# Reading a nanobody interface, change by change

The target is a carrier domain-containing protein: MQTLEPTDINARLVAVLEQRFGEAARALPGDADLADALPGFDSLAALEYVNAVEAAFGIEVDFVGDDVRYQFSTLDRTTEYVRERVEDQAA

The starting binder is a nanobody (VHH): EVQLVESGGGLVQAGESLRLSCAASGSSISSYITGWYRQPPGKQREGVAAILPSGETLYAESVKGRFAISKANAKNTVYLQMNSLRPEDTAVYYCKVFRSILSYWGQGTQVTVSS

Predicted complex (target, then binder):
């Protein structure tokens, strides 16, 4: 498998968010809380984001075993989560 | 493959209640995240409520305390109880089930709340 760099993951996450939130998604600091930074990013928008990320990276999010709310709260946390899940599922 | 059919929509007065149903066929939805979404006139589709395989429920802030999502795995059906309806709840309501890359939508049911 080709190496997935954190900056490449981040760019794809921004593309996912940009489809719904437009240019507001492009300027996000990696540590900004998405619910605070993106108008309309409520718990259901967060769930849609999770599903879009699953589809974009071909991963399965563990809603029972993982703290999904925390892991998907910022671009940086989502990037690390995706990297770990891609590595774990690439075995 | 999962096919979803929504029902229970209609025209109601503000303050009244409706119960939406989403009947699934093709496969069991017990392992899917199941949600209700709505598209108000001239606006983007937005999430309303979801229920996880664990039974945990999530709600949009605008509907918390008024709407309740539930499911009956034995009937392969998810429900949305909508209480204290307001004109701004007017929308086409869709159910969705998803798990990873698998995602299925219903065709929608209209809910219209008059003042």

Numbering runs sequentially along each chain rather than following an antibody scheme. Every structure and binding effect described here is computed, and none is measured.

The target site combines helix residues, including L47, E48, N51 and E54, with a loop carrying I59, E60 and F63. Target L47 and F63 offer a hydrophobic surface: binder I33 rests against both, and binder L58 and F98 also meet L47. On the polar side, binder Y37 lies against target E48, while binder K96 and S100 supply hydrogen bonds.

Each step changes the parent sequence, meaning the best design so far, and is compared with it. CDR1, CDR2 and CDR3 are the nanobody's variable loops.

## 1. Position 103

Q: What does S to P at position 103, in CDR3, do?

A: It gives a poorer predicted binder. Binder S103 has no stable contact with the target, yet the proline variant cannot be placed reliably. Proline restricts the backbone and removes an amide hydrogen, so it may distort CDR3. Serine stays.

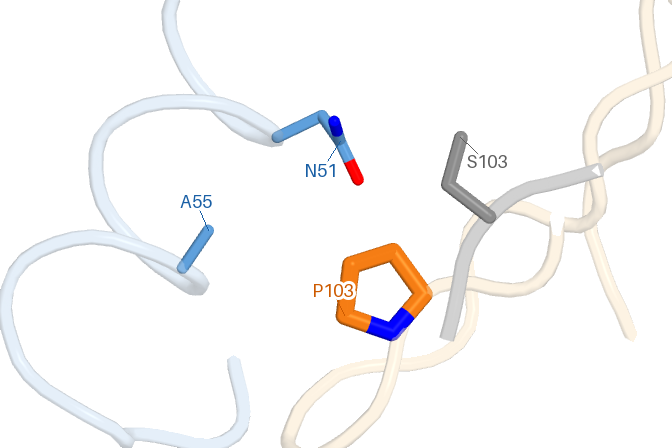
S to P at position 103, with the old side chain gray, the new one orange, and target N51 and A55 blue. In every panel, a dashed line is a polar contact in that particular model; the text follows the consensus of the predictions, so the two can differ.

## 2. Position 98

Q: How does T fare in CDR3, with F to T at position 98?

A: It comes out behind in the prediction and is dropped. The phenylalanine ring lies against target L47 and N51, whereas the threonine variant has no dependable binding arrangement. A short, branched, polar side chain may be a poor match for this helix face.

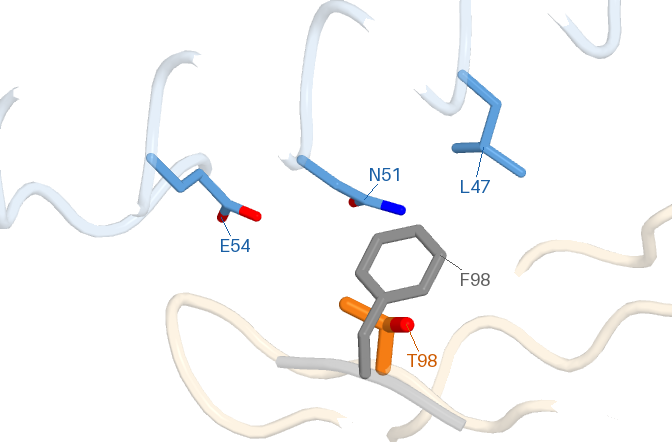
F to T at position 98, beside target L47, N51 and E54.

## 3. Position 98

Q: What about F to I at position 98?

A: By the model, this variant is also less likely to bind, so F98 stays. The ring's contacts with target L47 and N51 give way to an uncertain placement. Hydrophobicity alone appears insufficient. Isoleucine and threonine both branch next to the backbone, a shape that may fit badly here.

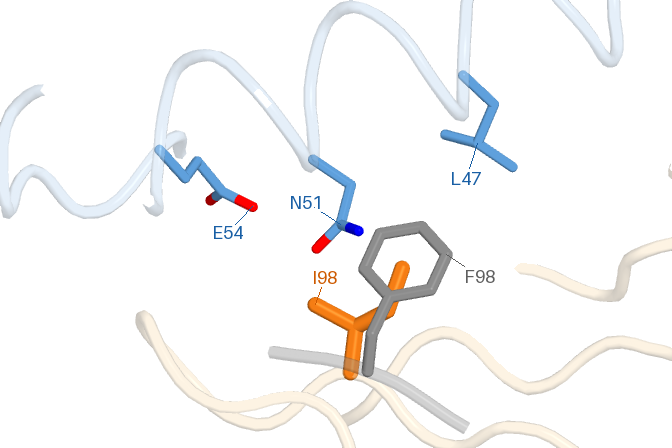
F to I at position 98, beside target L47, N51 and E54.

## 4. Positions 33, 50, 59 and 101

Q: What follows from combining I to Y at position 33 (CDR1), A to V at position 50 and Y to L at position 59 (CDR2), and I to H at position 101 (CDR3)?

A: The combination is a poorer predicted binder and is set aside. In the parent sequence, I33 sits against target L47 and F63. The others make only glancing contact: A50 with target L44 and L47, Y59 with S43 and L44, and I101 with E54, A55 and G58. The variant's position is unresolved. Crowding by tyrosine is plausible, but no single change can be blamed.

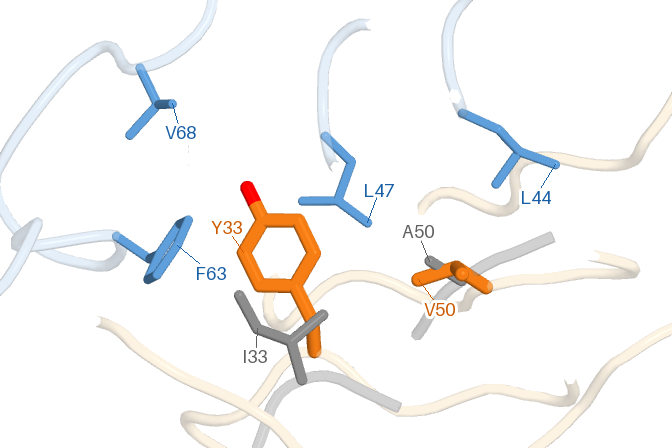
I to Y at position 33 and A to V at position 50, with target L44, L47, F63 and V68.

## 5. Positions 52, 58, 96 and 100

Q: How do L to W at positions 52 and 58 (CDR2) work with K to G at position 96 and S to R at position 100 (CDR3)?

A: Together they come out behind in the prediction, and none is kept. Beforehand, binder L58 rests on target L47, L52 grazes it, and K96 hydrogen-bonds to target N51. Binder S100 bonds to target N51, E54 and I59. Afterwards, no trustworthy complex emerges. Added bulk and the removal of lysine's bonding group could each contribute.

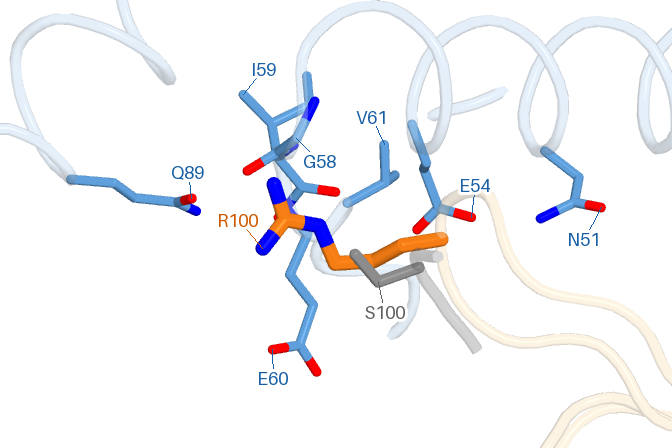
S to R at position 100, overlaid on the earlier design's pose, near target N51, E54, I59 and E60.

## 6. Positions 33, 52, 98 and 100

Q: What happens with I to F at position 33, L to Y at position 52, F to Y at position 98 and S to I at position 100?

A: The model makes binding less likely, and the parent sequence stands. Every change enlarges a side chain, around target L47 and F63 or beside target E54 and E60. The interface may lack room, but the variant's placement is too uncertain to show its contacts or separate the causes.

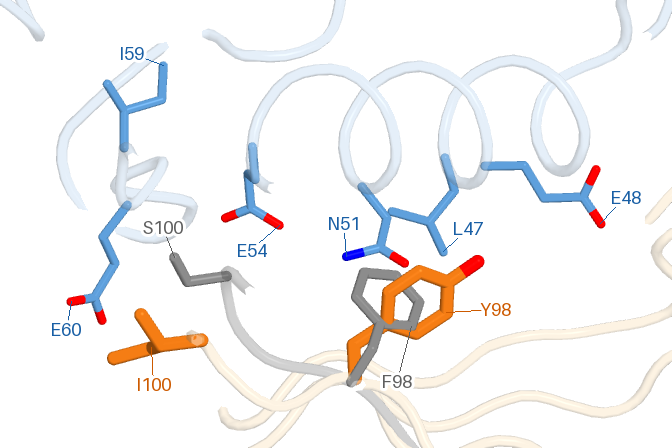
S to I at position 100 and F to Y at position 98, overlaid on the earlier design's pose, with target L47, E48, N51, E54, I59 and E60.

## 7. Position 98

Q: Where does F to W at position 98 lead?

A: The prediction is about level, and F98 remains. Tryptophan keeps the packing against target L47 and N51, suggesting that another flat ring suits this surface. Elsewhere, binder L52 gains contact with target F63 and binder R99 with target E60, while framework Y37 loses its packing on target E48. These shifts may offset one another.

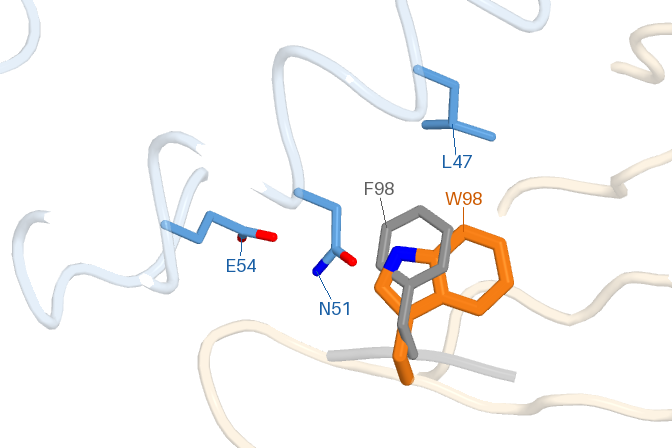
F to W at position 98, beside target L47, N51 and E54.

## 8. Position 59

Q: What is the effect of Y to R at position 59, in CDR2?

A: Predicted binding hardly moves, and the change is not kept. Tyrosine brushes target S43 and L44, and arginine brushes only S43. This peripheral position seems to tolerate a positive charge without offering it a partner.

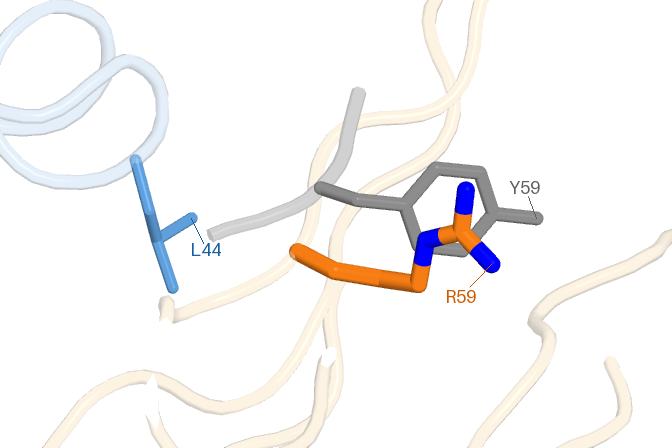
Y to R at position 59, near target L44.

## 9. Position 33

Q: How does I to W at position 33, in CDR1, turn out?

A: The variant is a poorer predicted binder and is discarded. Isoleucine fits against target L47 and F63, but with tryptophan the model finds no convincing fit. Since both residues are hydrophobic, size or shape is the likelier problem.

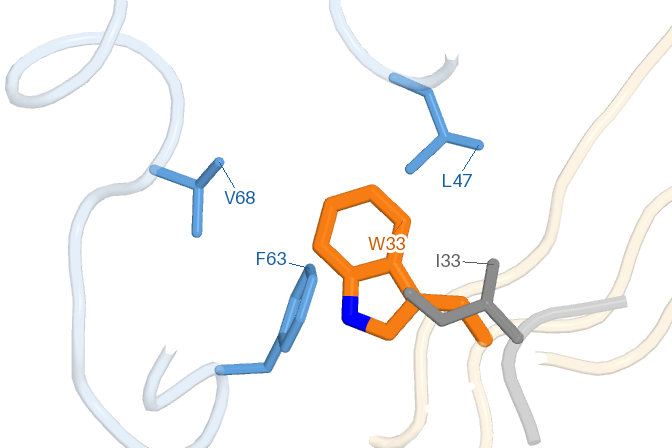
I to W at position 33, with target L47, F63 and V68.

## 10. Position 100

Q: What does S to G at position 100, in CDR3, do?

A: It comes out ahead in the prediction and becomes the parent sequence. Serine uses its backbone to hydrogen-bond with target N51 and E54, bonds to the backbone of target I59, and lies against E60. Glycine keeps only the backbone bond to E54. However, binder R99 now meets target E60, and binder I101 meets target G58.

Glycine's small size and flexibility may let its neighbours settle against the target loop. A residue can lose contacts while the design as a whole improves.

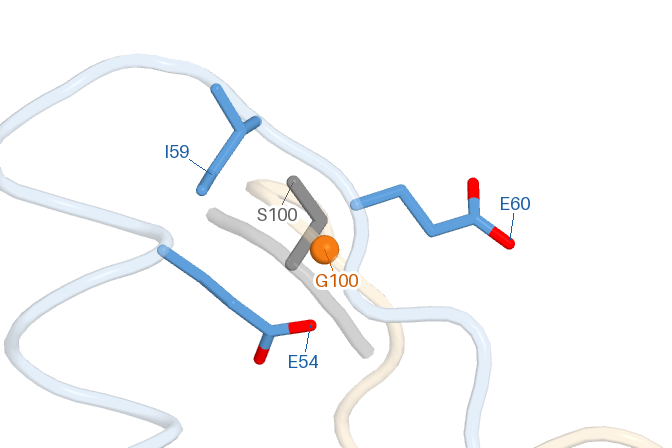
S to G at position 100, with target E54, I59 and E60.

## 11. Position 54

Q: What comes of S to N at position 54, in CDR2?

A: The variant is about as likely to bind, by the model, and the parent sequence stands. Neither residue holds a lasting contact with the target, which probably explains why this polar exchange matters little.

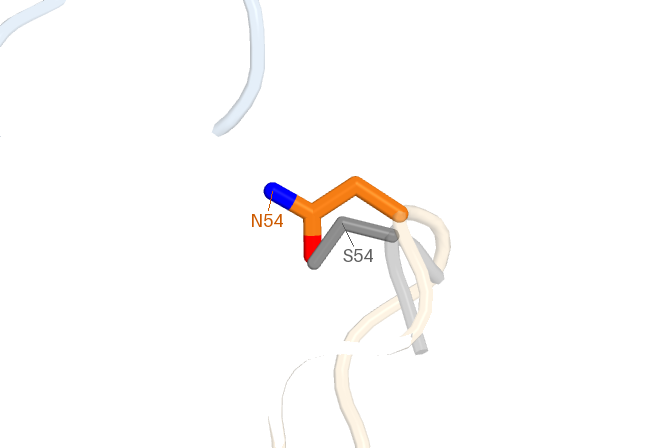
S to N at position 54, with no target residue close enough to draw.

## 12. Position 98

Q: With G100 in place, how does F to S at position 98 fare?

A: It roughly ties in the prediction, so F98 is retained. Serine gives up the ring's packing on target L47 and N51, merely skimming N51, and binder K96 loses its hydrogen bond to that residue. Meanwhile, binder L52 gains packing on target L47 and F63, and binder P53 on F63.

CDR2 may be compensating, so a ring is not essential in this setting. Serine differs from threonine and isoleucine in being unbranched, but the parent sequence also differs, and either could explain the contrast.

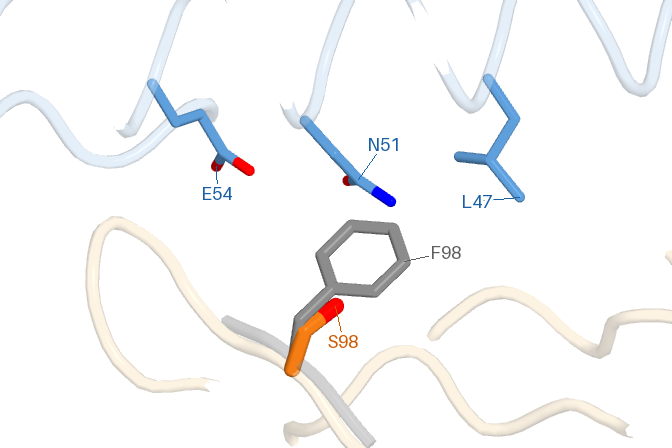
F to S at position 98, beside target L47, N51 and E54.

## 13. Position 33

Q: What happens with I to V at position 33?

A: The result is a far better predicted binder and the new parent sequence. Valine is one methylene group smaller but still packs against target L47 and F63. Binder L52 now joins it on both, and binder P53 reaches F63. Trimming CDR1 plausibly lets CDR2 close onto the hydrophobic surface, a reading that also fits the setback with tryptophan.

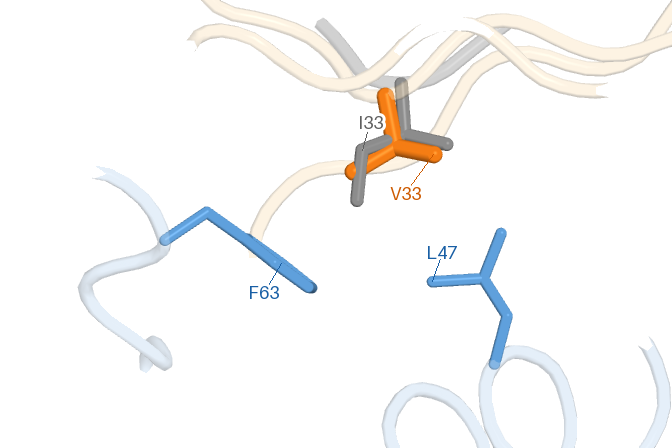
I to V at position 33, with target L47 and F63.

## 14. Positions 54, 56, 59 and 98

Q: How do S to G at position 54, E to Y at position 56 and Y to K at position 59 (CDR2) combine with F to H at position 98 (CDR3)?

A: They fall behind in the prediction and are dropped. In the parent sequence, E56 forms a salt bridge with target R69, whereas tyrosine finds no steady partner. Binder F98 by now touches target L47, N51, E54 and F63, and histidine keeps only L47 and N51. Positions 54 and 59 stay marginal.

Binder K96 also loses its hydrogen bond to target N51, and binder R99 its salt bridge with target E60. Lost charge pairing and reduced packing are both plausible causes, and this step cannot separate them.

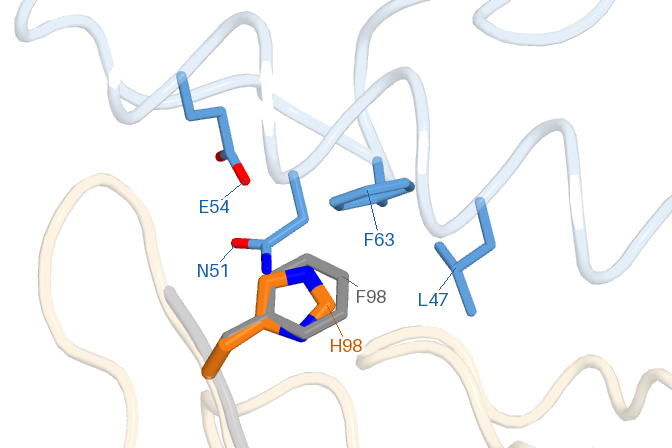
F to H at position 98, with target L47, N51, E54 and F63.

## 15. Position 59

Q: What does Y to T at position 59 bring?

A: It gives a comparable predicted binder and is not carried forward. Tyrosine lightly touches target S43 and L44, and threonine only L44. As with arginine, the interface seems to depend little on this side chain.

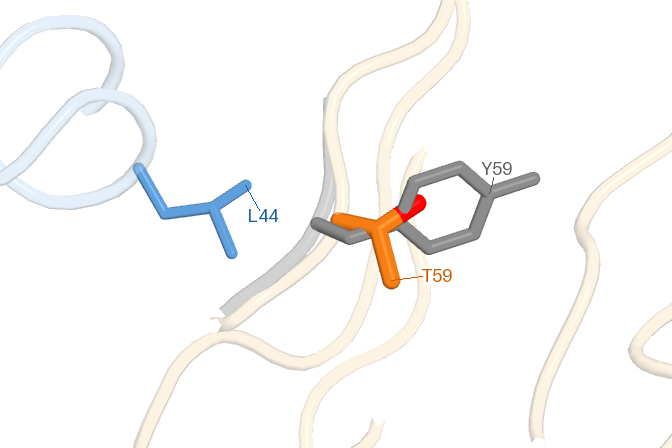
Y to T at position 59, near target L44.

## 16. Positions 54, 101, 102 and 103

Q: What results from S to N at position 54 (CDR2), together with I to T at position 101, L to E at position 102 and S to N at position 103 (CDR3)?

A: This variant is more likely to bind, by the model, and all its changes are kept. Binder N103 hydrogen-bonds to target N51, which serine only grazes in the parent sequence. Binder T101 preserves the packing on target G58, position 54 still brushes target F63 and V64, and position 102 remains without a stable contact. Binder R99 loses its salt bridge with target E60 but still rests against it.

Asparagine's longer reach to N51 is an appealing explanation, though that change is never tested alone.

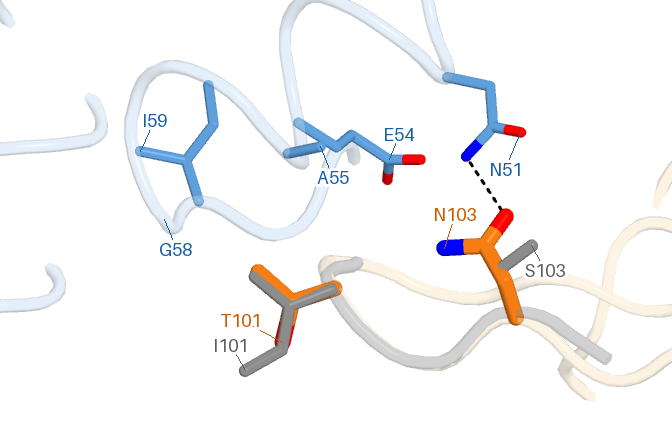
I to T at position 101 and S to N at position 103, with target N51, E54, A55, G58 and I59.

## What this target wants from a binder

The best design, from step 16, is a far better predicted binder than the start, and its interface is modelled with confidence. It carries V33, N54, G100, T101, E102 and N103.

Its sequence is: EVQLVESGGGLVQAGESLRLSCAASGSSISSYVTGWYRQPPGKQREGVAAILPNGETLYAESVKGRFAISKANAKNTVYLQMNSLRPEDTAVYYCKVFRGTENYWGQGTQVTVSS

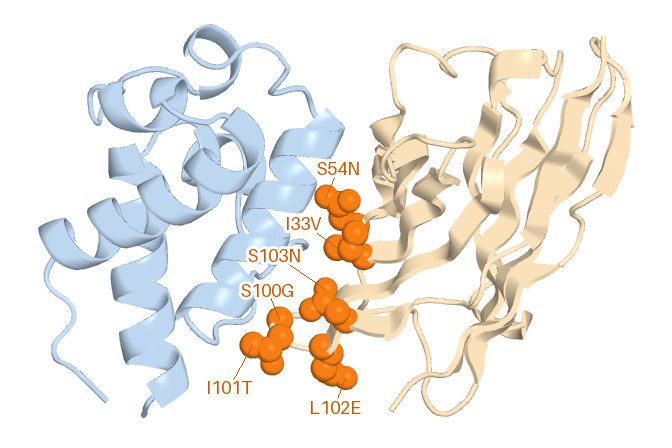
The whole final complex, with the target pale blue, the binder pale orange, and side chains that differ from the start as orange spheres.

The predictions favor compact hydrophobic cover for target L47 and F63. A small valine at binder position 33 gives the largest gain, with L52 and P53 packing alongside it and L58 spanning target S43, L44 and L47. Phenylalanine at binder position 98 links this patch to target N51 and E54, although tryptophan and serine are each tolerated where tried.

Around that patch, they favor matched polar partners: binder K96 and N103 hydrogen-bond to target N51, binder Y37 to target E48, and the acidic binder E56 pairs with target R69. Glycine is preferred at binder position 100, where its backbone bonds to target E54 while its neighbours R99 and T101 lie against target E60 and G58.

The predictions argue against tryptophan at binder position 33, threonine or isoleucine at 98, proline at 103, and enlarging several interface residues at once. The single changes tried at peripheral positions 54 and 59 make little difference. Overall, they favor side chains small enough to let the neighbouring residues reach the target too.